Designing a minibinder against a HicB-like antitoxin

Let's begin with a tryptophan, the only aromatic residue in our binding site. It sits on a target helix, in a hydrophobic patch flanked by acidic side chains and beta strands. The target is a HicB-like antitoxin domain-containing protein from the Parcubacteria group, and our binder has 87 residues in two helices.

Here is the target: MPQIKLKTEFFEEDGQIIGIAPEINVGSSGRDIVDAQRSLKEAIELWIEGCIEMGTLEQVLDEDGFSRKADGDWVHRQALSHQTATFSLPDLAVMA

And here is the starting binder: MSEEEELEELRRKLKRAINRAMSKADFAMRQELRALRKRLSSSEEESEEEREIIEKLIEIVEKMKKDMQYIFFEAERAIDRLVEESR

The two are predicted to dock like this:
Amino acid sequence: MPQIKLKTEFFEEDGQIIGIAPEINVGSSGRDIVDAQRSLKEAIELWIEGCIEMGTLEQVLDEDGFSRKADGDWVHRQALSHQTATFSLPDLAVMA
Amino acid sequence: MSEEEELEELRRKLKRAINRAMSKADFAMRQELRALRKRLSSSEEESEEEREIIEKLIEIVEKMKKDMQYIFFEAERAIDRLVEESR
């Protein structure tokens, strides 16, 4: 049975937990981390269901940057590196 | 069933409905974008004016897809916030 590996990221914002799967642009939210995890899982499952209903799963995954491995699993094409750069901002003044 | 449990079930039901609607809309727009892009790449017989129109149509559909994703996501956040504030 083929599988897909998806990154999931969770953030706190305005008293809520935001969950996203950035590779497929699917997001959901919850009142806490457990709720957000459940909500995002359901959103991803519905996204996959929609792809299957339209008969477009492989095409959509390719568009989103996934490749099918020899074993049938889908893996996102990975970045060669992740780098951070720092840039200076001009001084800001606050007028009363 | 308590009122709190009923609200939680309603919250989750609404979010599932929103996610389902968003998924279907997203795939419909992807399908149209695919057709528009294929038209651009497969024909040298179209005039420059026709090609420019198709390119603009692609931009419109891409923007609509992005805007819809934002609207659906914000609706989920609003639902979550409302139910949490009522506890």

Every structure and outcome here is a model prediction, so experiments might show different effects on binding.

The binder's first helix runs along the target's helices, from Asp35 to Asp64, while its second lies against the strands. Each round mutates the best design so far and is compared with it, and only improvements are carried forward.

In round one, Phe27Gln and Phe73Ile are predicted to strengthen binding, and both stay. On the first helix, Gln27 still packs against target Met54 but exchanges Val60 for Cys51. On the second, Ile73 keeps target Gly27 and lets go of Ile18 and Ser28. Perhaps these surfaces suit something smaller than a phenyl ring, though the contacts don't clearly explain the gain.

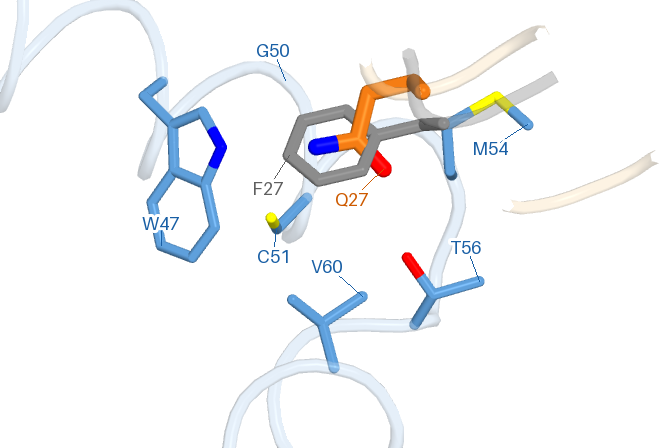
Phe27Gln near target Cys51, Met54 and Val60, with the old side chain gray, the new one orange and target residues blue. Here and below, any dashes link polar atoms that lie close in one sampled model; only those that persist from model to model count as bonds in the text.

Round two tries Glu8Ile, Glu76Met and Arg77Phe, and the modelled interface deteriorates sharply. No reliable bound arrangement emerges, so we can only look at what is removed. Binder Glu8 pairs with target Arg31, Glu76 hydrogen-bonds to target Ser28 and Ser29, and Arg77 forms salt bridges with target Glu13 and Asp14. Hydrophobic side chains cannot replace those bonds.

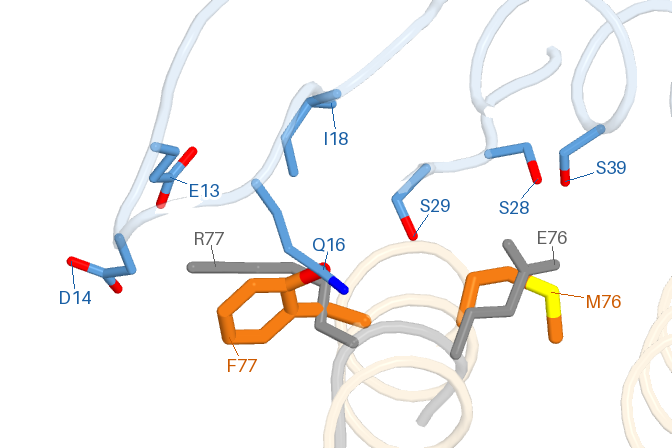
Arg77Phe and Glu76Met beside target Glu13, Asp14, Gln16, Ser28 and Ser29.

Round three, with Arg34Ile, Lys65Arg and Arg81Glu, is expected to give a much weaker binder, and its placement is uncertain. Binder Lys65 and Arg81 only graze the target, whereas Arg34 bonds to target Gln59 and Glu63. Losing those bonds is a plausible cause, although three simultaneous mutations leave room for others.

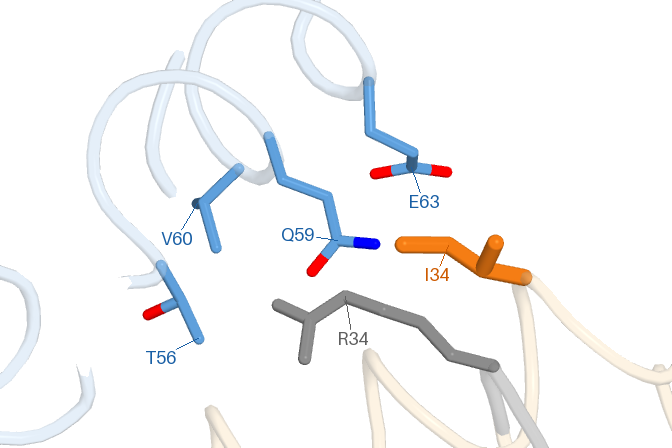
Arg34Ile near target Gln59 and Glu63.

In round four, Arg12Gln, Ser23Glu and Asp26Ser are predicted to weaken binding. Gln12 trades a salt bridge with target Glu42 for a hydrogen bond to Asp35. Midway along the first helix, Ser26 loses the aspartate's hydrogen bond to our tryptophan, target Trp47. Glu23 rests against that ring instead of bonding to the target's Leu46 backbone, probably an awkward setting for a charge.

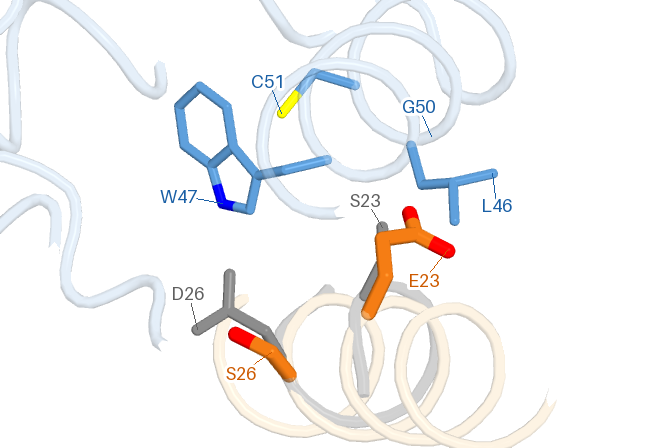
Ser23Glu and Asp26Ser beside target Leu46 and Trp47.

With Asn19His, Arg20Lys and Arg34His in round five, the modelled interface improves, and we keep all three. Where Asn19 touches only target Ala43, His19 hydrogen-bonds to target Ser28, Ser39 and Glu42 and packs more broadly. A ring that links strand and helix may be the main benefit. Lys20 keeps target Leu46 but loses a salt bridge to Glu49, and His34 holds target Glu63 by a hydrogen bond in place of a salt bridge.

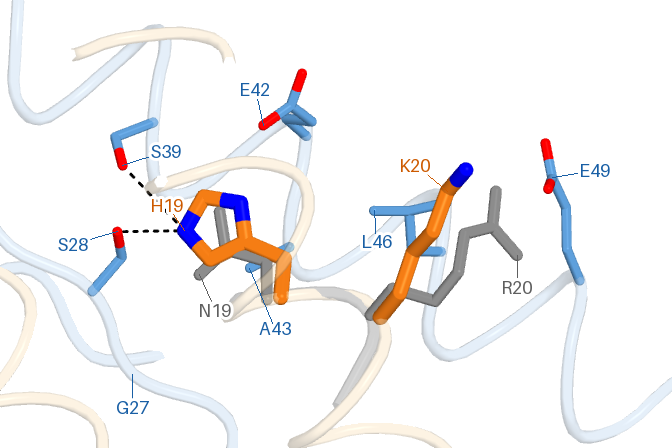
Asn19His and Arg20Lys among target Ser28, Ser39, Glu42, Leu46 and Glu49.

Round six brings Glu8Leu, Lys15Met and His34Tyr, which are predicted to weaken binding greatly. There is no trustworthy complex to inspect. The first two mutations remove salt bridges to target Arg31 and Asp35, along with the lysine's bond to the target's Ser29 backbone. Tyrosine may also fit poorly beside target Gln59 and Glu63.

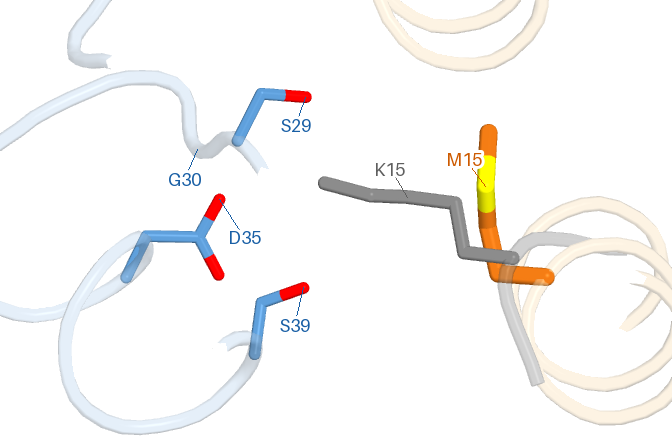
Lys15Met near target Ser29 and Asp35.

Ser23Phe, His34Gln and Ile73Ser make up round seven, and the result is expected to be a weaker binder. Phe23 spreads over target Trp47, Gly50, Cys51 and Met54, while Gln34 bonds to target Gln59 and Glu63. Ser73, however, loses its hold on target Gly27. The added packing may not repay that loss, or the ring may crowd the helices.

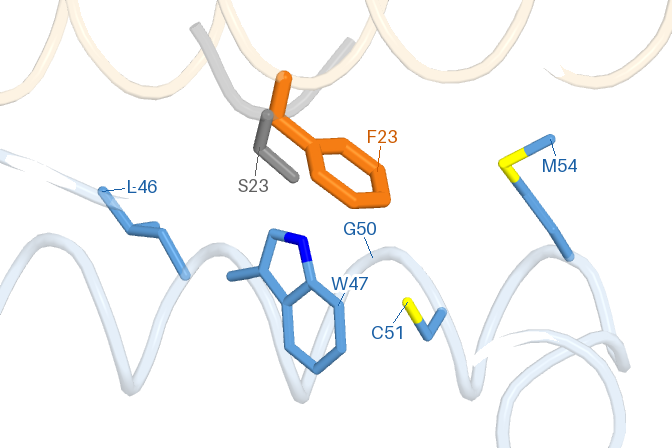
Ser23Phe against target Trp47, Gly50, Cys51 and Met54.

In round eight, Arg11Trp and His34Asp make the modelled interface deteriorate severely, leaving no dependable binding geometry. Tryptophan cannot reproduce the arginine's salt bridge with target Asp35, and aspartate brings negative charge to a position facing target Glu63. Either could be responsible.

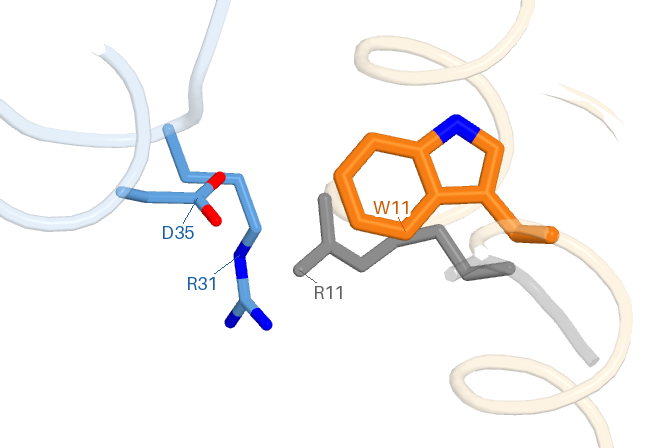
Arg11Trp beside target Arg31 and Asp35.

Round nine combines Arg16His, Lys24Arg and Asp26Leu, and is predicted to weaken binding. His16 replaces a salt bridge to target Glu42 with a hydrogen bond, and Leu26 loses touch with target Trp47. Arg24 gains a salt bridge to target Glu53, apparently too little to compensate. Notice that both replacements for binder Asp26 give up the tryptophan.

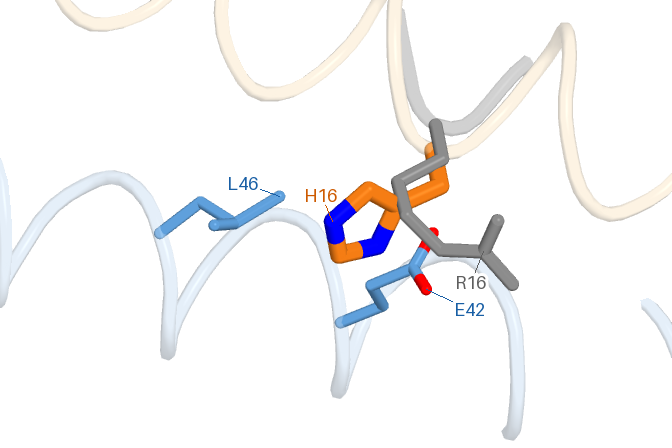
Arg16His near target Glu42 and Leu46.

Round ten introduces Arg30Gln, Leu33Arg and Gln69Val, which are predicted to strengthen binding greatly and are carried forward. Leu33 has no steady partner, but Arg33 forms salt bridges with target Glu63 and Asp64. Gln30 stays against target Val60 while giving up bonds to Asp64 and Ile24. In effect, the positive charge moves one helical turn, where it seems better placed for the acidic pair. On the second helix, Val69 rests on target Asn25 without the glutamine's hydrogen bonds.

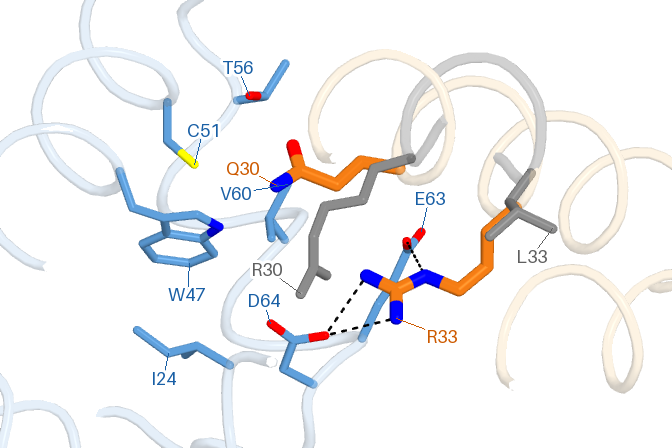
Arg30Gln and Leu33Arg near target Val60, Glu63 and Asp64.

With Arg11Lys, Lys20Glu and Arg33Gln in round eleven, we expect a much weaker binder. Gln33 loses both of those salt bridges. Lys11, though still positive, no longer pairs with target Asp35 and remains near the like charge of target Arg31, so arginine's reach may matter. Glu20 keeps the contact with target Leu46.

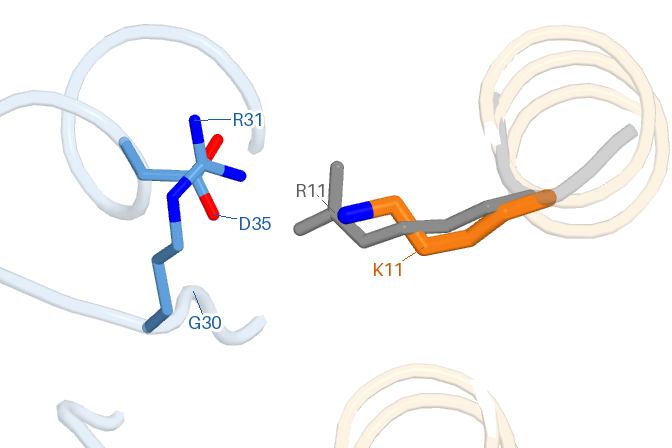
Arg11Lys beside target Arg31 and Asp35.

In round twelve, the mutations are Arg16His, Lys20Met and Gln27Asn, and the modelled interface deteriorates. Met20 still touches target Leu46, and Asn27 preserves the glutamine's contacts with target Gly50 and Met54. His16 again lacks the salt bridge to target Glu42, making it the likeliest suspect.

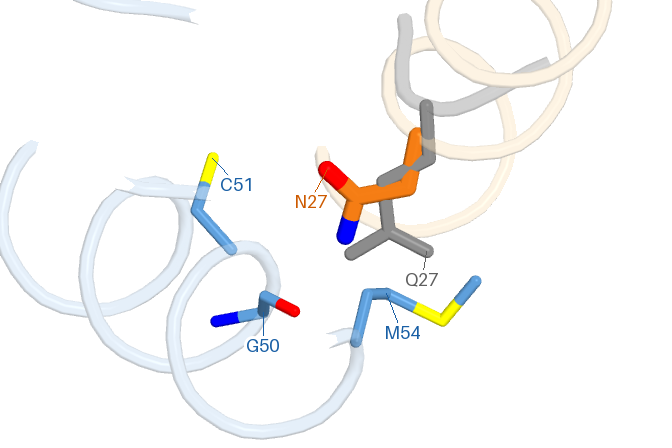
Gln27Asn near target Gly50, Cys51 and Met54.

Round thirteen tries Met22Gln, Ser23Ala and Gln31Ala, and is expected to give a stronger binder, so all three stay. Met22 only brushes the target, whereas Gln22 packs against target Val26 and hydrogen-bonds to the Gly27 backbone. Ala23 gives up the bond to target Leu46, and Ala31 leaves target Met54. Satisfying a backbone group on the strand plausibly outweighs both losses.

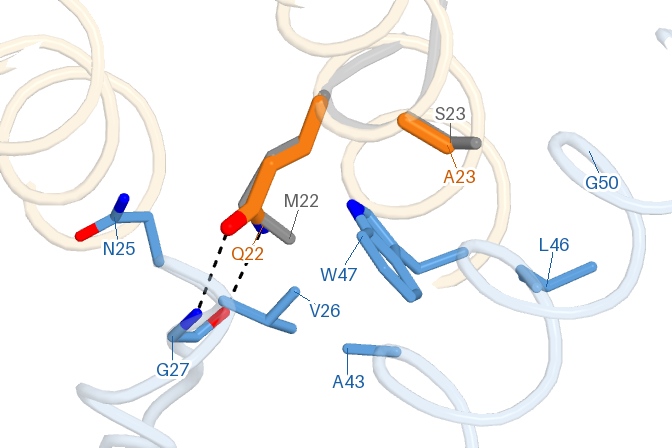
Met22Gln and Ser23Ala among target Val26, Gly27, Leu46 and Trp47.

In round fourteen, Lys15Tyr and Arg33Asn are predicted to weaken binding substantially. Tyr15 still bonds to target Ser29 and also touches Ser39, but Asn33 loses target Glu63 and Asp64. This echoes round eleven and points to the missing arginine, although losing the lysine may contribute.

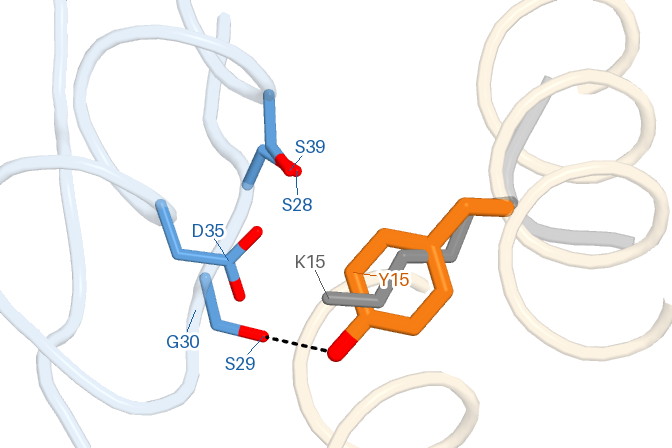
Lys15Tyr near target Ser29, Asp35 and Ser39.

Round fifteen makes Arg12Asn, Arg16Glu and Gln30Glu, and the modelled interface deteriorates. Asn12 removes a positive charge near target Arg38. But Glu16 turns the salt bridge with target Glu42 into a meeting of like charges, and Glu30 sits close to target Asp64. Repulsion is the natural reading.

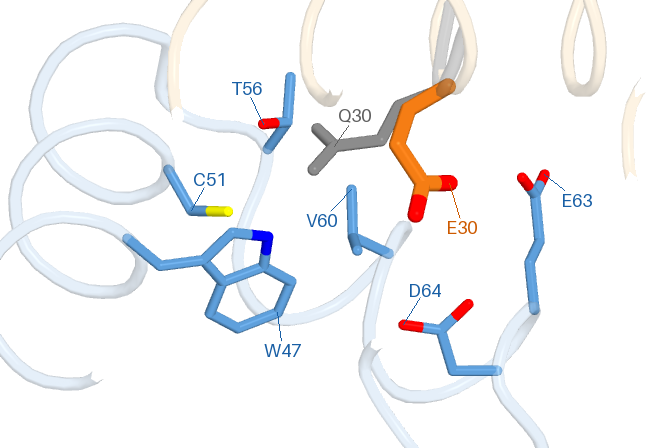
Gln30Glu beside target Val60 and Asp64.

With His34Asn, Lys66Leu and Asp80Leu, round sixteen is expected to yield a far weaker binder. Asn34 keeps a bond to target Gln59 but loses Glu63, and position 66 hardly meets target Asn25 either way. Leu80 removes a negative charge near target Asp35 and packs against target Gln16 and Arg31. These mixed changes don't readily explain so large a drop.

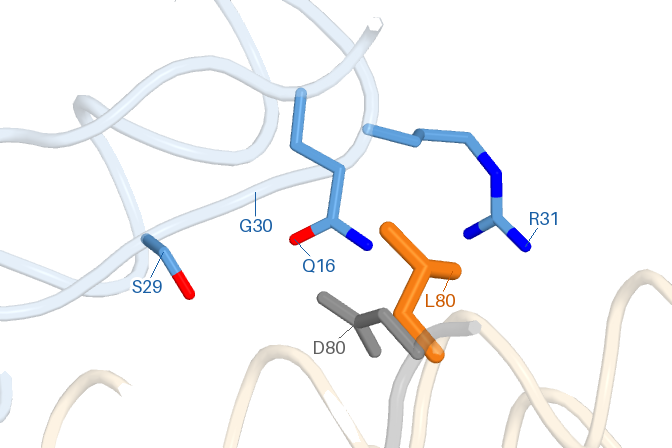
Asp80Leu near target Gln16 and Arg31.

The best design overall is therefore the one from round thirteen, which also carries the mutations from rounds one, five and ten. It is predicted to bind far more strongly than the starting binder.

Here is its sequence: MSEEEELEELRRKLKRAIHKAQAKADQAMQAERHALRKRLSSSEEESEEEREIIEKLIEIVEKMKKDMVYIFIEAERAIDRLVEESR

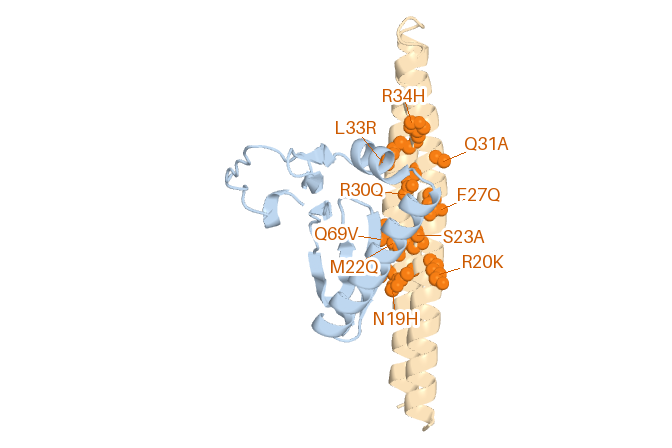
The final complex, with the target pale blue, the binder pale orange and side chains that differ from the start as orange spheres.

So what does this target want? The mutations come in groups, so each preference is an inference. Along the binder's first helix, the predictions favor complementary charges: Arg33 for target Glu63 and Asp64, Arg16 for target Glu42, Arg11 for target Asp35, and Glu8 for target Arg31.

They also favor polar side chains that both pack and hydrogen-bond. These are His19 among target Ser28, Ser39 and Glu42, Gln22 at target Val26 and Gly27, Asp26 on target Trp47, Gln27 at target Gly50, and His34 beside target Gln59 and Glu63. Binder Lys15 reaches the target's Ser29 backbone, and a neutral Gln30 covers target Val60. On the second helix, the favored design sets the branched hydrophobic Val69 and Ile73 against the strands, with Glu76 bonding to target Ser28 and Ser29, and Arg77 to target Glu13 and Asp14.

The predictions disfavor acids facing acids at binder positions 16, 30 and 34, large side chains at 23, neutral ones at 33, and hydrophobic replacements for residues that form salt bridges. Even around the tryptophan where we began, they lean toward small or polar side chains over added hydrophobic bulk.